The surface covered by the binder was largely helical and rich in charged side chains, with a leucine patch and a short loop that exposed its backbone. It belonged to the bacterial mercuric resistance operon regulatory protein, and the binder was an 82-residue minibinder. All structures and binding effects described here were inferred by computation, not observed.

Target sequence: MQIKEAAERLGITERMLRHYEKSGLMEARRSENGYRSYSAADLRRAARIRDFIATGFSTREVRAMAACLSDEGSGPCEGGIPQLLKKLEHIDRLSADLEAKREAILDRLAVLEEALSVSADEKGGAGSGINAPVPGRGSGTPGRGRVDLEPHASGR

Starting binder: GITPQERNAIDLYNLAYSRLVLQPEKIDEKDLSVFASLMDRFNDVINILAEDPEDAAKVARMKARRERGKRIYDRLKRRLAQ

Here is the predicted structure of the unmutated complex.
């Protein structure tokens, strides 16, 4: 089959499928008319590459697991275990970094919500003074920025 | 256009790059291993987008950012090897 149908069956772009070839993960095969052609075995190999890429591997990292891409290595691939474990460690670190950033934002929101609640309570009592000119913009609320309110990584 | 997967690879690279620049003292060898992997994925996106002349300006900016990331990666790698 030609590249358009192959890419559609795999659920990837034609550019992605060509990138697999350029990266040395697949052989380029041509029909007698010069068009790139894909066998059933080519599609199985491309699907394995696609599945690795979808979990966060680069093409260079997939190349390190080349034995896991062949039909002879399509079952349990012992040689891929170290690479999968390293990818898990990478993913765990990325997840931890993103979670720390999320908690930092939640901490800052909590500080702002508290400050706004105090300000709203002060303004809610202002109606009794409407007959007198009130100079200034003073609220007696302590400043939120005067204290080191380091966000902590704990939940919300 | 950029697929959601390609966008994710770009965003994760940029996020990790920022951490290397802003908090270099907190970076260990495992963090550098993560960044190297993200740089490889970022490079895959560069190569895919390079096929389309309409993406040439974006590709040039991405290549420049990859080179900056490589320089900070190399500097931090040397620091940790001491």

The binder's second helix supplied most of the starting interface. Its early turns lay against target H90, R93 and L94, its middle crossed the loop from G56 to S58, and its far end reached T59 and the stretch from R15 to K22. From the first helix, binder L15 rested on target L98 and K101. Each trial made substitutions in the working design, the best binder up to that point, and was compared with it.

Trial 1 combined S33A with R41Q and was predicted to be harmful. Alanine gave up the serine's hydrogen bond to target H90, while glutamine stayed against the target loop and added a hydrogen bond to the G56 backbone. The loss may have outweighed the gain, although neither substitution was tested alone.

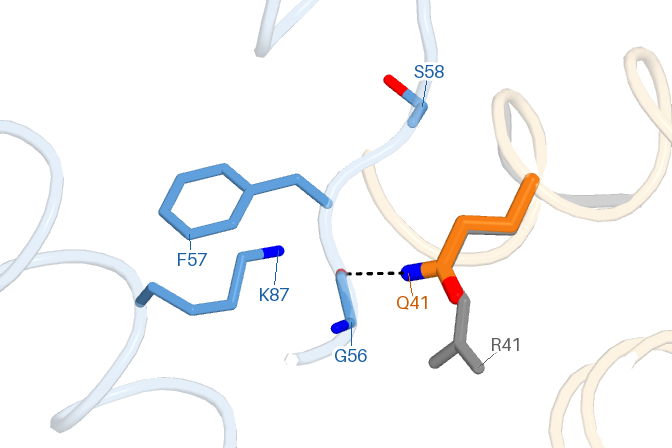
R41Q beside target G56, F57 and S58, with the old side chain gray, the new one orange and target residues blue. These views use one predicted model apiece and draw its polar contacts as dashes; only those that persist from model to model count as bonds in the text.

In trial 2, D28F and D44S were predicted to destabilize the complex greatly. Binder D28 had formed a salt bridge with target R93, and D44 had hydrogen-bonded to target H19 and T59, including the T59 backbone. The variant could not be placed reliably, which suggested that at least one of these carboxylates anchored the binder.

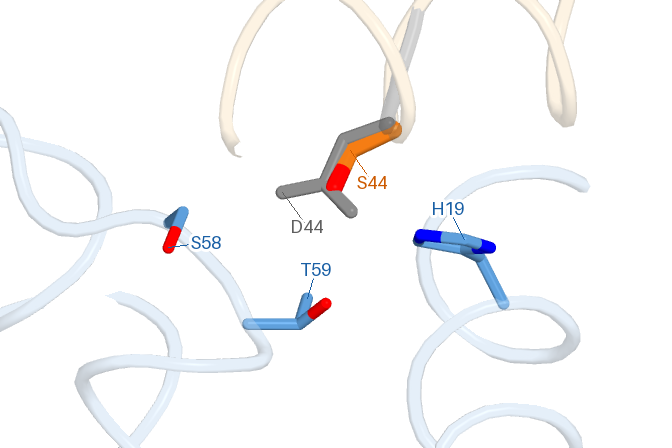
D44S, overlaid on the working design's pose, near target H19, S58 and T59.

Trial 3, S37P, was predicted to be very harmful. Serine had hydrogen-bonded to target E61 and K87, and with proline no dependable binding arrangement emerged. Proline lacks both the hydroxyl and a backbone amide hydrogen, so it may have disturbed the second helix as well as removing those bonds.

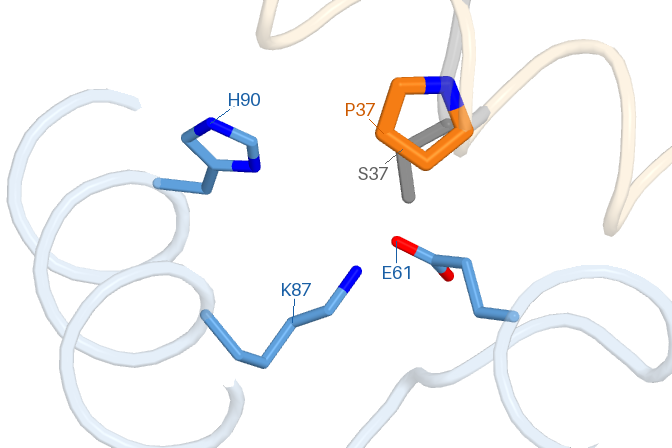
S37P among target E61, K87 and H90.

Trial 4 introduced R19E, which was predicted to stabilize the complex. Arginine had only grazed target D97, whereas glutamate formed a salt bridge with target K101. Reversing the charge apparently suited the nearby lysine, even though binder K30 and I48 lost some packing elsewhere. R19E entered the working design.

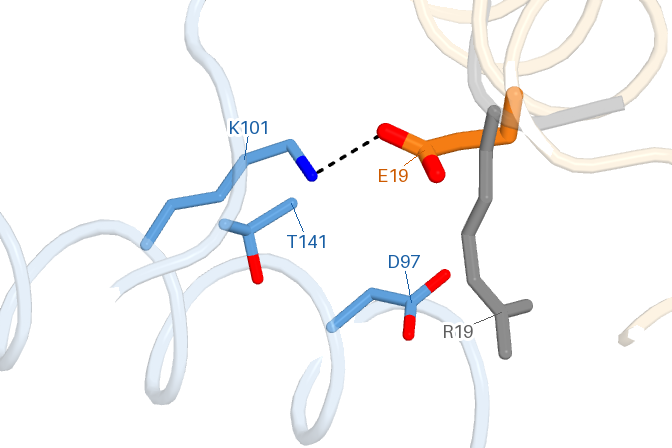
R19E near target D97 and K101.

Trial 5 paired L15Y with R41Q and was predicted to be helpful. Tyrosine lay against target L98 and K101 and hydrogen-bonded to D97, which a leucine side chain cannot do. Glutamine again bonded to the target G56 backbone while resting on F57 and S58. Both were carried forward, with the credit unresolved, though the result cast suspicion on S33A in trial 1.

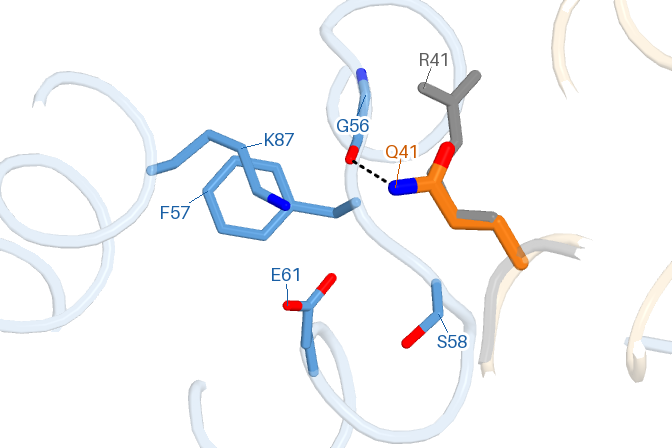
R41Q with target G56, F57, S58, E61 and K87.

In trial 6, D40Q was predicted to destabilize the complex severely. A salt bridge to target R60 gave way to a hydrogen bond with S58, the binder shifted, and the backbone of binder G1 lost its hydrogen bond to target R15. A neutral amide seemed a poor replacement for the charge pair.

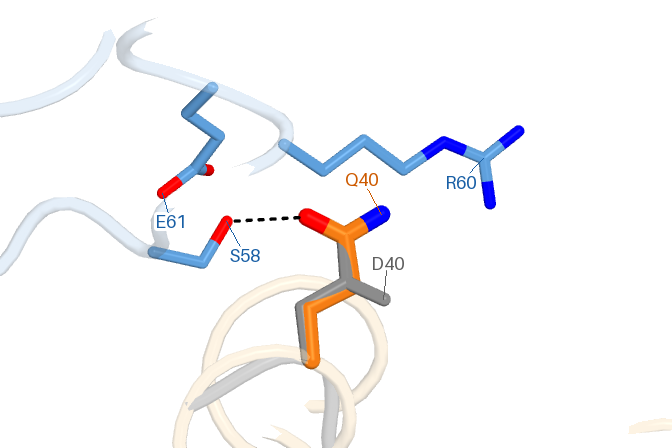
D40Q beside target S58, R60 and E61.

Trial 7, S37R with D44N, was predicted to be very harmful. No trustworthy model of the complex was obtained. Arginine may have been too bulky for the serine's place between target E61 and K87, and asparagine removed the charge facing H19 and T59. Either could have been responsible.

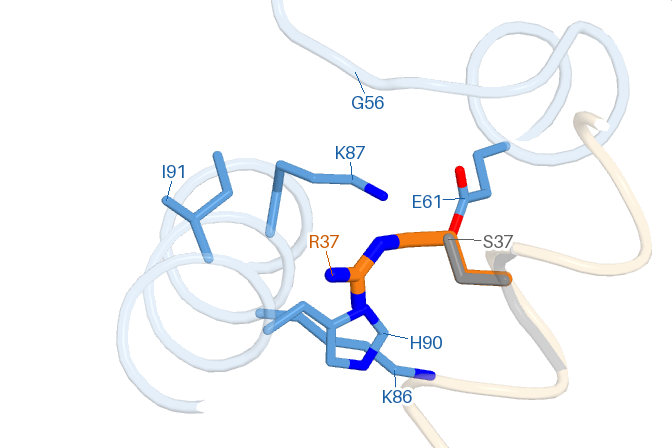
S37R, overlaid on the working design's pose, near target E61, K87 and H90.

For trial 8, E6Q and S33G, the prediction was a large destabilization. Binder position 6 made only marginal contact before and after, but glycine lost the hydrogen bond to target H90. Around target R15, binder E51 and D52 gained contacts while G1 lost its bond. As in trial 1, losing the serine was a plausible cause, perhaps compounded by glycine's tendency to loosen helices, but E6Q could not be excluded.

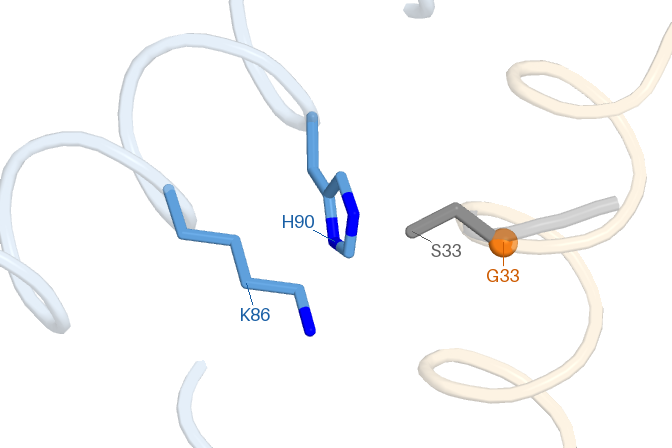
S33G beside target K86 and H90.

Trial 9 tested E19Q, which was predicted to be harmful. Glutamine relieved a close approach of like charges with target D97 but surrendered the salt bridge to K101. Since glutamate had now outperformed both arginine and a similarly shaped amide, its negative charge was probably what mattered.

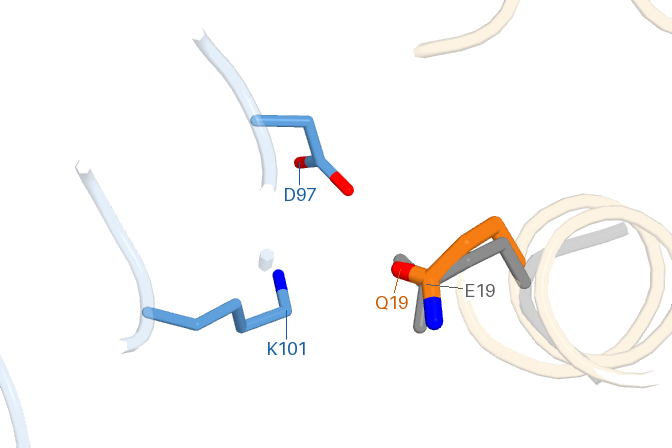
E19Q with target D97 and K101.

In trial 10, Q41N was predicted to destabilize the complex. The shorter amide hydrogen-bonded to the target backbone at G56 and S58 but no longer lay against F57. Binder D40 also came close to the like-charged target E61, and packing at target H19 and R18 thinned. The added hydrogen bond apparently did not repay the poorer fit.

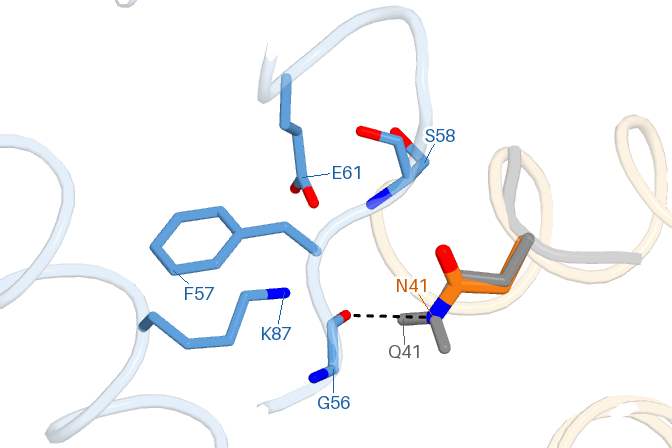
Q41N with target G56, F57, S58 and E61.

Trial 11, D44Y, was predicted to be very harmful. A large aromatic ring replaced the compact carboxylate at target H19 and T59, and the binder's placement became uncertain. Unlike trials 2 and 7, this trial isolated position 44. All three were consistent with a need for a small, negatively charged hydrogen-bond acceptor there.

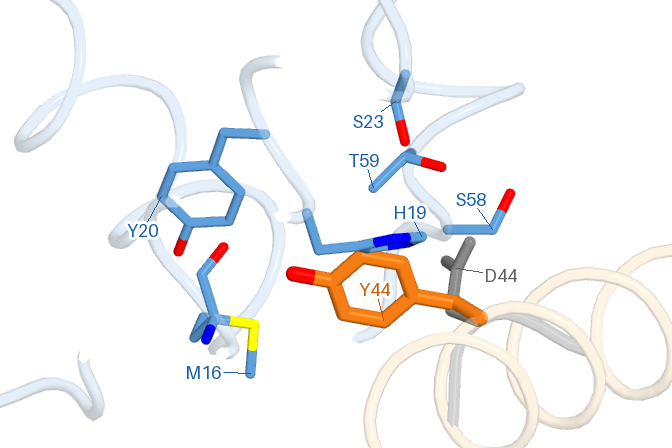
D44Y, overlaid on the working design's pose, near target M16, H19, Y20 and T59.

Trial 12 brought in K30L and was predicted to be helpful. Lysine had formed a salt bridge with target E89 but also sat close to the positive R93. Leucine nestled against both, presumably using the nonpolar stems of their side chains while avoiding the repulsion. Nearby, binder Y15 lost its hydrogen bond to target D97, and D31 replaced E19 as the binder acid close to that residue. K30L joined the working design.

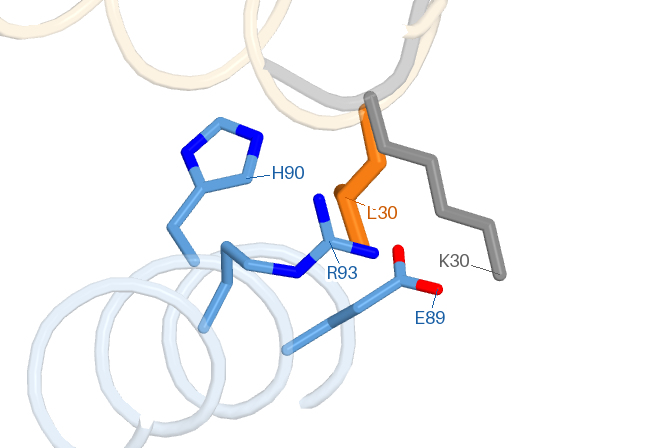
K30L beside target E89, H90 and R93.

In trial 13, D28S and L30F together were predicted to destabilize the complex. Serine lost the salt bridge to target R93 and found no lasting partner, while phenylalanine kept the contacts with E89 and R93 and extended to H90. The missing charge pair was a plausible cause, though the larger ring might also have fitted less well.

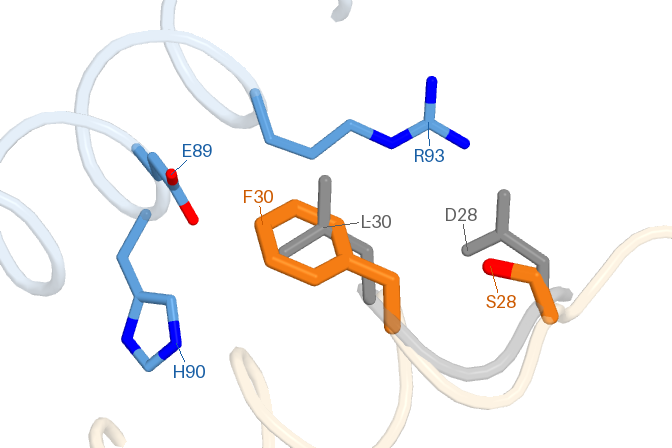
L30F and D28S with target E89, H90 and R93.

Trial 14, L49Q, was predicted to be very harmful. Leucine had only brushed target R15, yet the variant had no reliable position on the target. The contacts did not explain this, although the leucine may have supported the binder's own fold.

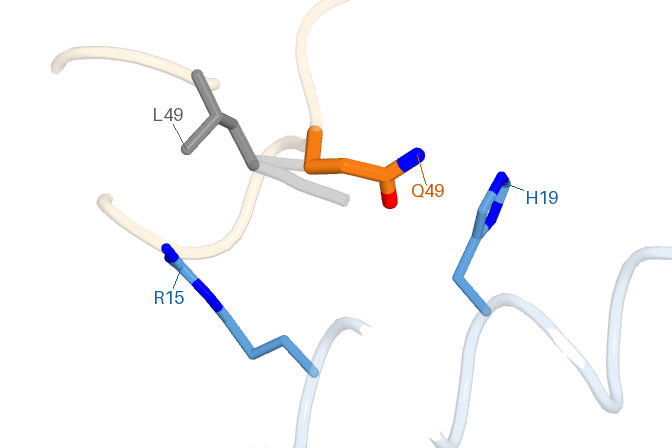
L49Q, overlaid on the working design's pose, near target R15 and H19.

Trial 15, L49E, was predicted to be harmful, though less so than L49Q. Glutamate made only glancing contact with target R15, without a salt bridge. Elsewhere, binder Y15 regained its hydrogen bond to target D97, while binder G1 lost its bond to R15. Again, a polar side chain seemed unsuited to this position.

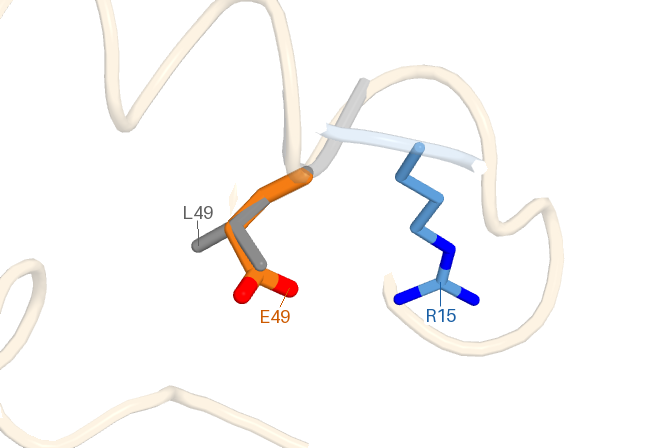
L49E beside target R15.

In trial 16, L49F was predicted to be harmless, leaving binding about unchanged. Phenylalanine made fuller contact with target R15 to no evident benefit, so the working design kept leucine. Together, the variants at position 49 suggested that hydrophobic character mattered more than reaching the target.

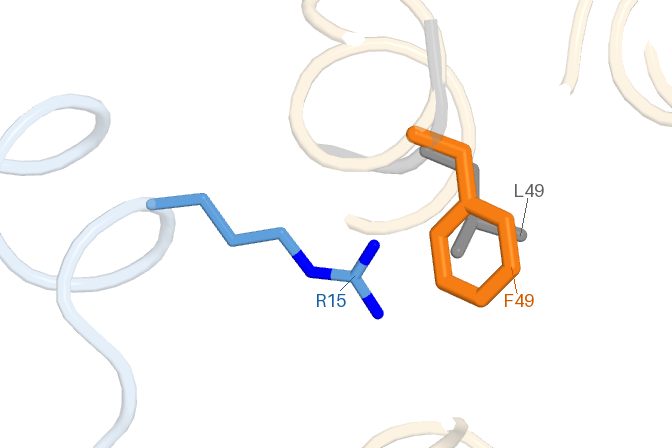
L49F beside target R15.

Trial 17 combined D11N with Y15F and was predicted to be neutral. Binder position 11 had no persistent target contact in either form, and phenylalanine lay against target D97, L98 and K101. The tyrosine hydroxyl therefore seemed dispensable, in keeping with the loss of its hydrogen bond in trial 12. Neither substitution was carried forward.

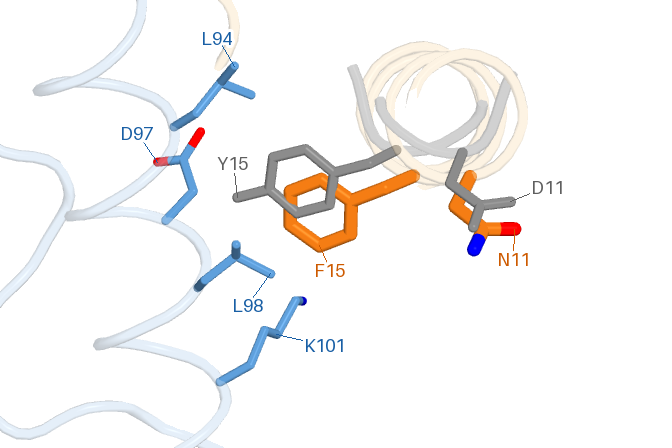
Y15F and D11N with target L94, D97, L98 and K101.

The best design overall was the one from trial 12, carrying L15Y, R19E, K30L and R41Q. It was predicted to bind far better than the starting design, and its interface was modelled with confidence.

Final binder: GITPQERNAIDLYNYAYSELVLQPEKIDELDLSVFASLMDQFNDVINILAEDPEDAAKVARMKARRERGKRIYDRLKRRLAQ

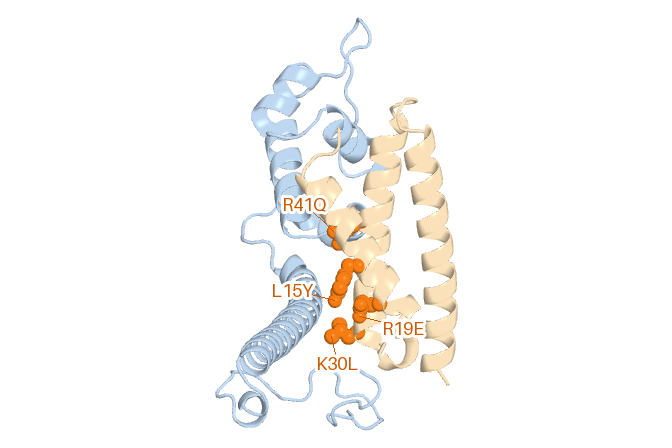
The whole final complex, with the target pale blue, the binder pale orange and side chains that differ from the start as orange spheres.

Against this target, the predictions favored a helix with well-placed acids: binder D44 at target H19 and T59, and D40 at R60, supported from the first helix by E19 at K101. Each was backed by a single substitution. Binder D28 and D31 paired with target R93, and E51 with R18 and K22, but their individual worth was not established. Small hydroxyl side chains appeared to suit binder positions 33 and 37, facing target H90 and the E61 and K87 pair respectively. At position 41, glutamine was preferred to the shorter asparagine against the target loop.

The favored design also offered nonpolar surface, with leucine at binder position 30 against target E89 and R93, an aromatic ring at 15 over L98 and K101, and a hydrophobic residue at 49. Binder V34 and L38 covered target L94, and I48 lay against R15, M16 and H19, though these were never varied. The predictions argued against neutralizing the acids at 19, 40 or 44, placing a positive charge beside target R93, putting proline in the contact helix, or making position 49 polar.